Side-chain swaps in a nanobody against a CdiI immunity protein

The target was a CdiI immunity protein domain-containing protein from Methylocaldum, possibly a single domain of it.

Target sequence: MMSSFPHLDSFIHIYFGQDFDLIADNMEDLVADFARSSSPDDIRALRADIARFFQQADVESAFKQVYENDIDPHAWHHTADSFLRRVDFLLSNNNP

Starting nanobody, numbered sequentially along the chain: QVQLVESGGGLVQAGGSLRLSCAASGYTDSIFVSGWYRQAPGKERELVAGITLALQLKYYADSVKGRFTISRDNAKNTVYLQMNSLKPEDTAVYYCAARVLSYGSQSYWGQGTQVTVSS

The two are predicted to dock like this:
């Protein structure tokens, strides 16, 4: 099945893929790095994927099912819900 | 669409130094994160060091902290790994990897360069 959230998939793979999940101490720096390297269109597409992800009935289960091999949000002191909301908030503050 | 070529490996005495280079070519504007991995015989590949493109955020495995330094020369599209105070345990094939922003979440790998540290 093709991914329904291709921009979210890419963001998580780049910064949180299982081999690379230790690269930074805080999410603010990772989102800033992504935003600095991305076009406004790519940022908007990532935020749209996050918004669509929240339309699912059980965000925690859906996130675990798709991304369990890439990231455990609890290692970052988050639930899937709070992780995604934090990323979206940070993207809004870095979007030129 | 991205090609990575490692260089700088070789044989060195314990306590010595080597500098590995990873030259990127092709569609290099898509690279967001680069890293060095290593694999010793009979062991699984492990991440050694990583660096992000824009802010140059850096990661080091505990086993190499204080001895290895990762850096990037943006003008040359080249990532370096300066390896000091080398130990026989650092003996491995070292691979450069890049993670790119693309549909399908692709990573690219170099061919590897052998580092051998003799005691």
């Amino acid at each position: 099945m093709m991914s329904s959230f291709p921009h979210l998939d890419s963001f998580i793979h780049i910064y949180f893929g299982q081999d690379f999940d230790l690269i930074a101490d805080n999410m603010e720096d990772l989102v800033a790095d992504f935003a600095r390297s991305s076009s406004p269109d790519d940022i908007r597409a990532l935020r749209a994927d996050i918004a669509r992800f929240f339309q699912q009935a059980d965000v925690e289960s859906a996130f675990k099912q798709v991304y369990e091999n890439d990231i455990d949000p609890h290692a970052w002191h988050h639930t899937a819900d709070s992780f995604l909301r934090r990323v979206d908030f940070l993207l809004s503050n870095n979007n030129p | 669409q991205v090609q990575l070529v490692e260089s700088g490996g070789g044989l060195v005495q314990a306590g010595g130094s080597l500098r590995l280079s990873c030259a990127a070519s092709g569609y290099t504007d898509s690279i967001f994160v680069s890293g060095w991995y290593r694999q010793a015989p009979g062991k699984e590949r492990e991440l050694v060091a990583g660096i992000t493109l824009a802010l140059q955020l850096k990661y080091y495995a505990d086993s190499v902290k204080g001895r290895f330094t990762i850096s990037r020369d943006n003008a040359k599209n080249t990532v370096y790994l300066q390896m000091n105070s080398l130990k026989p345990e650092d003996t491995a094939v070292y691979y450069c990897a890049a993670r790119v922003l693309s549909y399908g979440s692709q990573s690219y790998w170099g061919q590897g360069t052998q580092v051998t540290v003799s005691s």

All structures and binding outcomes here were computed, and none was measured in the laboratory.

The first variant gave the nanobody tyrosine in place of Leu57 and phenylalanine in place of Tyr59 in CDR2, with glutamine for Arg99 and isoleucine for Tyr103 in CDR3. Predicted affinity fell sharply against the starting design, which remained the reference. No reliable complex emerged, so no single swap could be blamed. Originally, the CDR2 pair had rested against the target's Leu22, Ile23, Asp29 and Leu30, while Arg99 hydrogen-bonded to the backbone of target His13 and Tyr103 touched target Pro6.

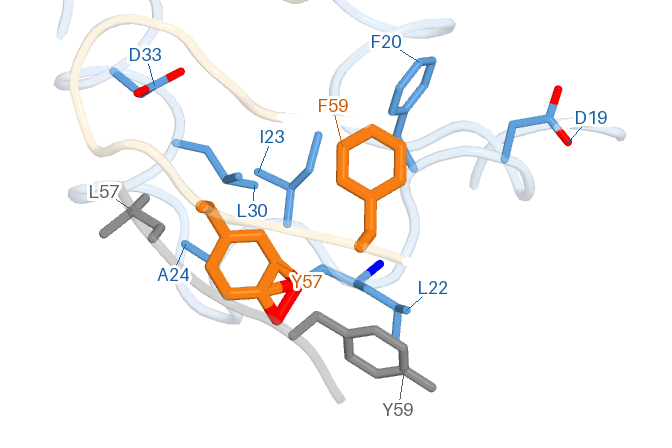
Tyrosine for Leu57 and phenylalanine for Tyr59 near target Leu22, Ile23 and Leu30, with old side chains gray, new ones orange and target residues blue. The close-ups each come from a single predicted structure, whose polar contacts are dashed; only those that persist from model to model count as bonds in the text.

Glutamine in place of Val33 in CDR1, with isoleucine in place of Leu57, also brought a large decrease in predicted affinity and was discarded. Again the binder could not be placed with confidence. Val33 had sat against the target's Ile14, Tyr15 and Phe20, a hydrophobic patch that may suit a long polar side chain poorly.

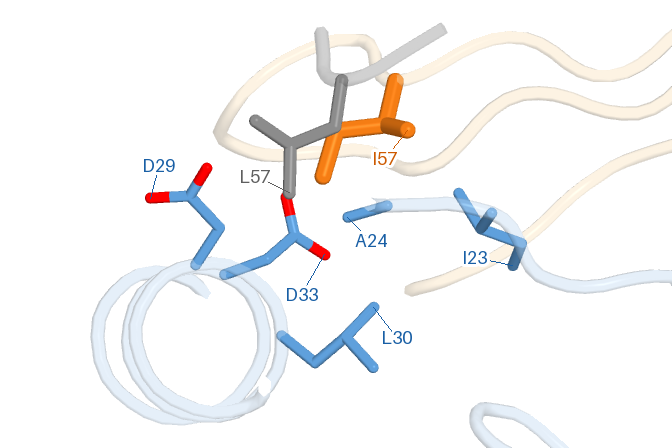
Isoleucine for Leu57 near target Ile23, Asp29 and Leu30.

With aspartate in place of Arg99 alone, predicted affinity decreased, and the reference stood. Arginine had lain along the target's Ile14, Gly17 and Phe20 while bonding to the His13 backbone. Aspartate only grazed Ile14 and Phe20, probably because it was too short, and it cannot donate a hydrogen bond to a backbone carbonyl.

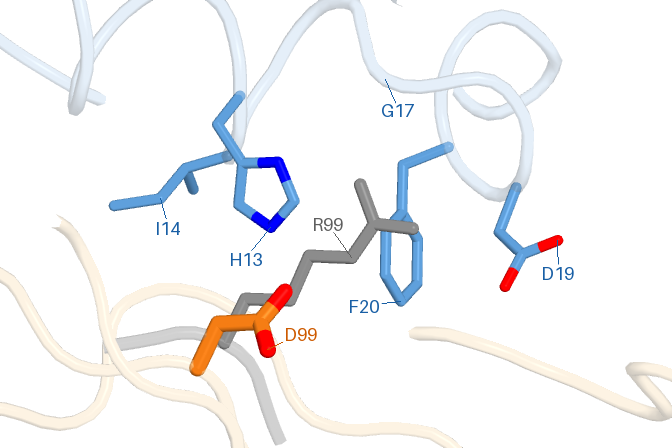
Aspartate for Arg99 near target His13, Ile14 and Phe20.

The next variant put alanine in place of Gly50 and tryptophan in place of Leu53 in CDR2, and leucine for Tyr103 and valine for Ser107 in CDR3. Predicted affinity hardly moved, so none was kept. Ala50 settled against target Phe20 and Leu103 reached target Met2 as well as Pro6, but Val107 lacked serine's hydrogen bond to target His13. Trp53 stayed marginal. Small gains and losses may have cancelled.

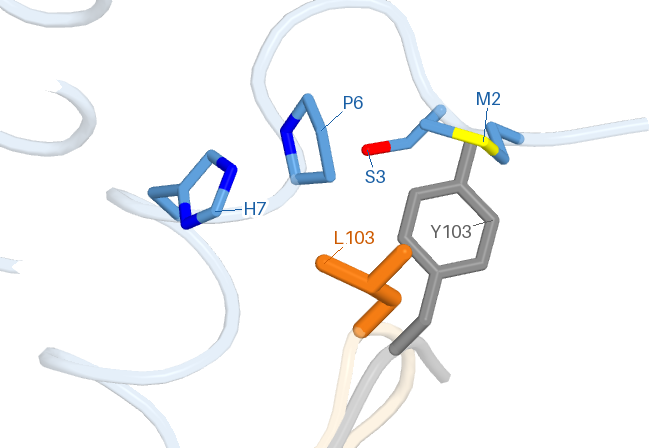
Leucine for Tyr103 near target Met2 and Pro6.

Lysine in place of Phe32 in CDR1 came with glycine for Ala54 and threonine for Lys58 in CDR2, and aspartate for Tyr103. Predicted affinity increased, and this became the reference. Phe32 had leaned on the target's Ile14, Phe34 and Ser37. Lysine kept the Ile14 contact and added hydrogen bonds to Ser37 and Ser38, as suits a hydrocarbon stem with a polar tip. Gly54 retained a backbone bond to target Asp33, Thr58 remained peripheral, and Asp103 touched target Met2. The binder's framework Tyr37 also gained a bond to target Asp19. Lysine was a plausible contributor, but was never tested alone.

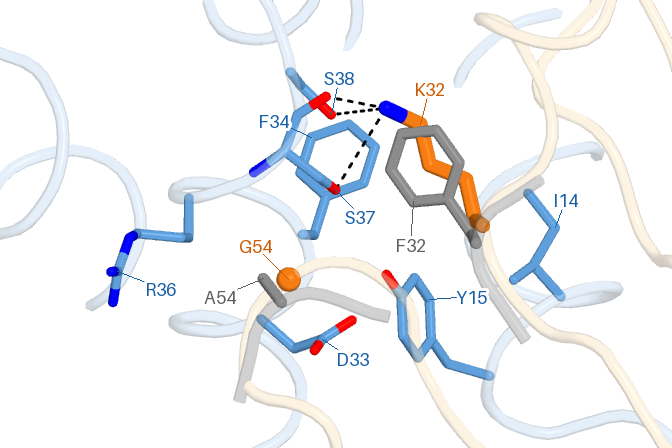
Lysine for Phe32 and glycine for Ala54 near target Ile14, Asp33, Ser37 and Ser38.

Leucine in place of Val33, together with threonine in place of Gly104 in CDR3, left predicted affinity essentially unchanged and was not adopted. Leucine held on to target Phe20 but not Ile14. Gly104 had only brushed the target's Pro6 and Ser10, so little seemed lost when threonine made no lasting contact.

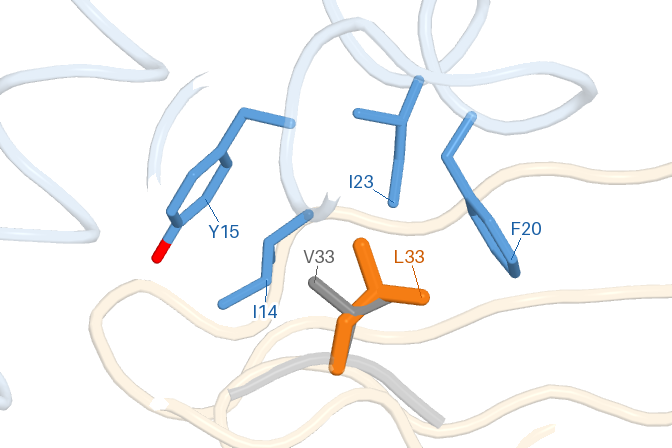
Leucine for Val33 near target Ile14 and Phe20.

Another variant had threonine in place of both Val33 and CDR3's Val100, alanine for Tyr59 and tyrosine for Ser107. Predicted affinity stayed level, as did the reference. Thr33, similar in shape to valine, still met target Phe20. Ala59 still touched target Leu22 and Ile23, suggesting that the ring was dispensable. Tyr107 bonded to target Asp19 instead of His13, and backbone bonding to target Ser10 shifted from the binder's residues 100 and 102 to Leu101.

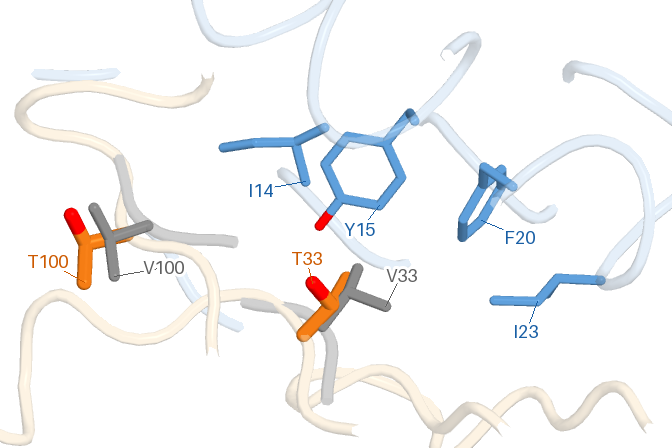
Threonines for Val33 and Val100, with target Ile14, Tyr15, Phe20 and Ile23.

Phenylalanine in place of Leu101 in CDR3 raised predicted affinity and was carried forward as the new reference. Leucine had touched the target's Ile14, Phe34 and Asp42. The ring kept these neighbors and also reached His7, Ser10 and Phe11. Because the swap came alone, the gain belonged to it, most likely through better filling of a partly aromatic pocket between helices.

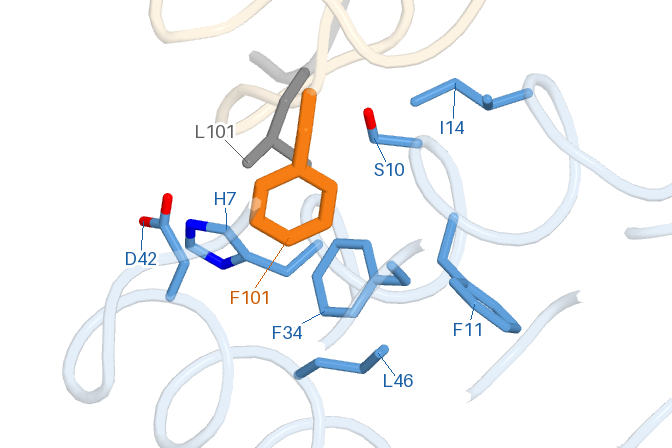
Phenylalanine for Leu101 among target His7, Ser10, Phe11, Ile14, Phe34 and Asp42.

Tryptophan in place of Ser34 in CDR1 made no real difference to predicted affinity and was dropped. Both side chains merely skimmed target Phe20, so the extra bulk apparently found no surface to cover.

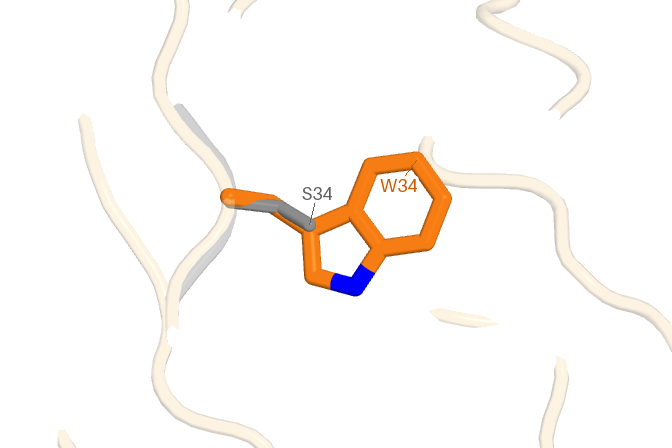
Tryptophan for Ser34, with no target residue close enough to draw.

Arginine in place of Lys32 was then combined with leucine for Phe101, glycine for Ser102 and tyrosine for Asp103. Predicted affinity went down, and the reference held. Leu101 touched only target Ile14, giving up the wider pocket, a likely cost given the earlier single swap. Arg32 bonded to target Ser37 but lost Ser38. Gly102 preserved the backbone bond to target Ser10, and Tyr103 met target Pro6 as aspartate had.

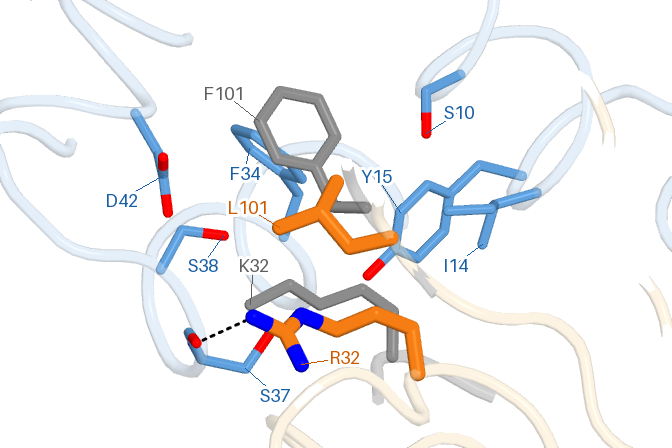
Arginine for Lys32 and leucine for Phe101 near target Ile14, Phe34, Ser37 and Ser38.

Serine in place of Thr52, tyrosine for Gly54 and methionine for Leu55, all in CDR2, accompanied tyrosine for Arg99. This lowered predicted affinity and was set aside. The CDR2 bonds to target Asp33 survived, although Ser52 no longer touched target Ile23. Tyr99 lay against the target's His13, Ile14, Gln18 and Phe20, but made none of the backbone hydrogen bonds that arginine had formed in the reference. Packing seemed a poor substitute, though the other swaps could have contributed.

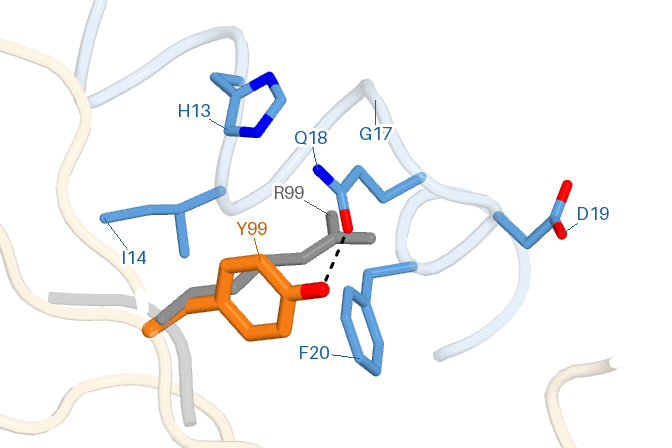
Tyrosine for Arg99 near target His13, Ile14, Gln18 and Phe20.

With isoleucine in place of Val33 and threonine in place of Val100, predicted affinity was about the same, and neither was retained. Isoleucine added target Tyr15 to valine's contacts with Ile14 and Phe20, without evident benefit. Residue 100 bonded to target Ser10 through its backbone, which threonine supplied equally well.

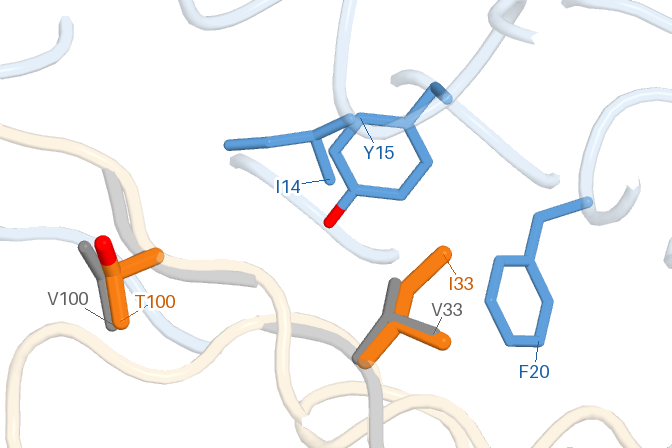
Isoleucine for Val33 and threonine for Val100, with target Ile14, Tyr15 and Phe20.

Proline in place of Val33, serine for Leu55, alanine for Thr58 and methionine for Asp103 together caused a steep drop in predicted affinity, so the reference stayed. No dependable pose was available to explain it. Proline might have distorted CDR1, and serine might have been too small to replace leucine against the target's Ala32, Asp33 and Arg36.

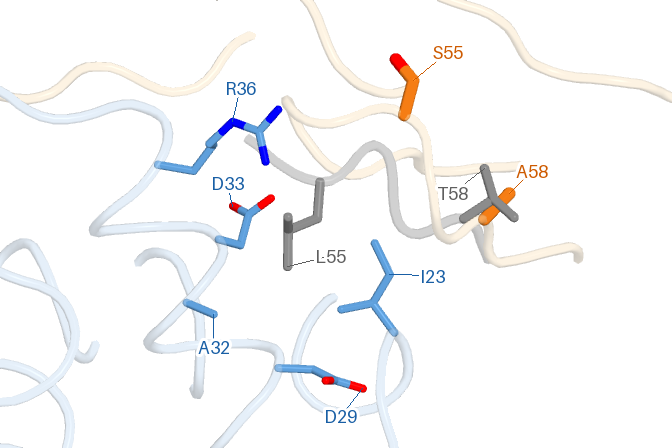
Serine for Leu55 and alanine for Thr58, laid onto the earlier design's pose, near target Ile23, Ala32, Asp33 and Arg36.

Glycine in place of Ser102 and proline in place of Ser105, both in CDR3, increased predicted affinity, making this variant the reference. Gly102 kept the backbone bond to target Ser10. Pro105 touched target Asp9 in addition to serine's partner His13, and the binder's Gly104 gained a backbone-to-backbone bond with target Pro6. Glycine permits tight turns and proline restricts motion, so the pair may have shaped the loop to the helix, although their effects were not separated.

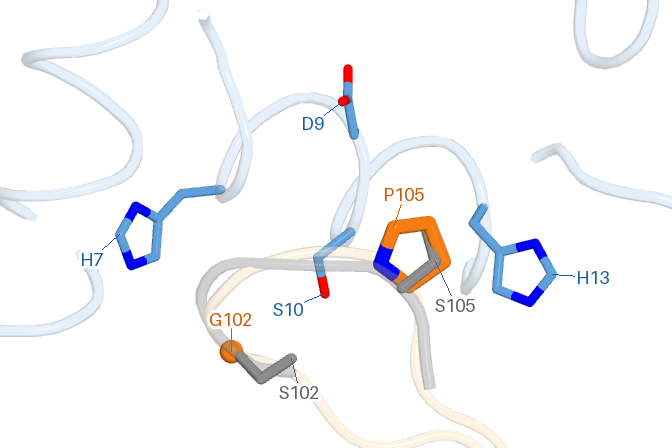
Proline for Ser105 and glycine for Ser102 near target Asp9, Ser10 and His13.

Isoleucine in place of Leu53, leucine for Gly54, asparagine for Phe101 and arginine for Gly104 followed. Predicted affinity decreased greatly, and all were rejected. Asn101 bonded to target Asp42 and touched Phe34 but lost the rest of the pocket. Arg104 lost the bond to target Pro6, and Ile53 loosened from target Ser37. Leu54 added packing around target Arg36, which apparently could not compensate.

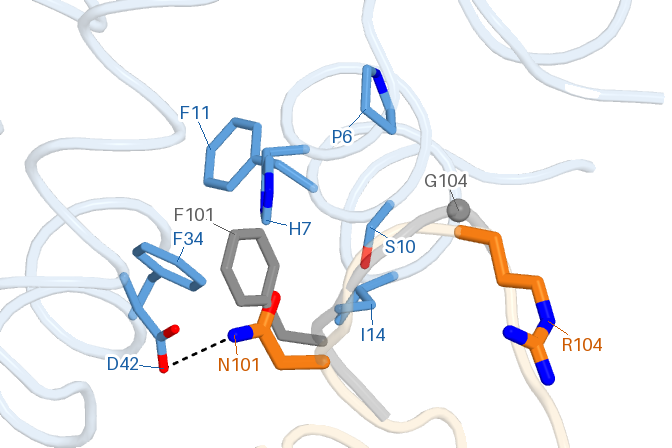
Asparagine for Phe101 and arginine for Gly104 near target Pro6, Phe11, Phe34 and Asp42.

Aspartate in place of Val33, paired with glutamine in place of Pro105, cut predicted affinity heavily and left the reference unchanged. Aspartate withdrew from the target's Ile14 and Phe20, consistent with the cost of putting a charge against hydrophobic groups. Gln105 kept target His13 but lost Asp9, so both swaps may have mattered.

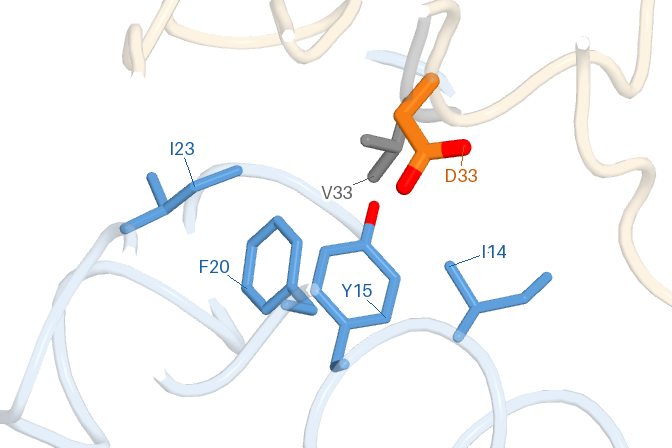
Aspartate for Val33 near target Ile14 and Phe20.

Isoleucine in place of Leu55 came with tryptophan for Phe101, alanine for Gly102 and tyrosine for Gly104. Predicted affinity declined, and these swaps were not kept. Trp101 retained the pocket contacts and added a bond to target Asp42, Ile55 gained target Asp29 and Arg36, and Ala102 still bonded to target Ser10. However, the backbone bonds from binder residue 104 to Pro6 and from Val100 to Ser10 disappeared, hinting that the larger residues had disturbed the loop.

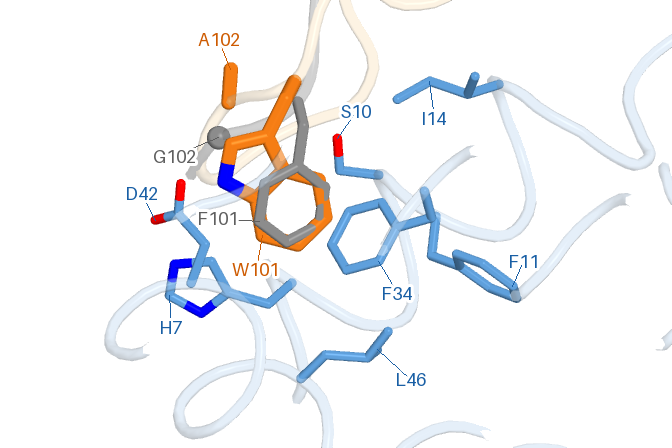
Tryptophan for Phe101 and alanine for Gly102 near target Ser10, Phe11, Phe34 and Asp42.

The best design carried Lys32, Gly54, Thr58, Phe101, Gly102, Asp103 and Pro105. Its interface was confidently modelled, and its predicted affinity was far above that of the start.

Final nanobody: QVQLVESGGGLVQAGGSLRLSCAASGYTDSIKVSGWYRQAPGKERELVAGITLGLQLTYYADSVKGRFTISRDNAKNTVYLQMNSLKPEDTAVYYCAARVFGDGPQSYWGQGTQVTVSS

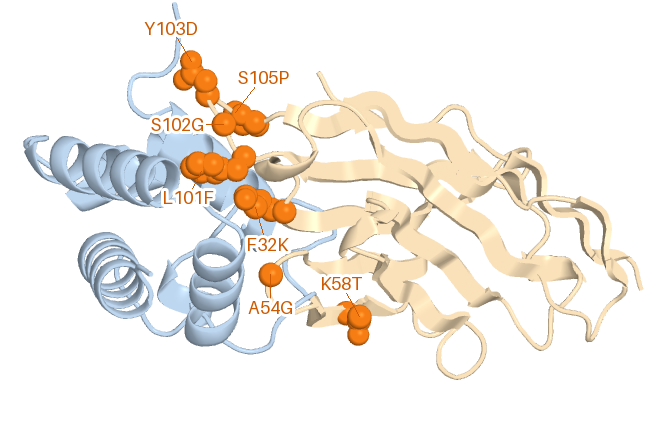
The whole final complex, with the target pale blue, the binder pale orange and side chains that differ from the start as orange spheres.

The predictions favored phenylalanine at binder position 101, in the pocket lined by target Phe11, Ile14 and Phe34, and arginine at 99, reaching the backbone of target His13, Ile14 and Gln18. Single swaps supported both. Combined swaps pointed to lysine at 32 beside target Ser37 and Ser38, and to a CDR3 with glycines at 102 and 104 and proline at 105 following the target's helix from Pro6 to His13. Position 33 accepted valine, isoleucine, leucine or threonine against target Phe20, while the binder's Thr52, Gly54 and Leu55 held target Asp33.

The predictions argued against aspartate at 99 and, less directly, against a small polar residue at 101, aspartate, glutamine or proline at 33, and large side chains at 104. Added bulk at 34 gained nothing, and extra packing tended not to help when hydrogen bonds involving the backbone were lost.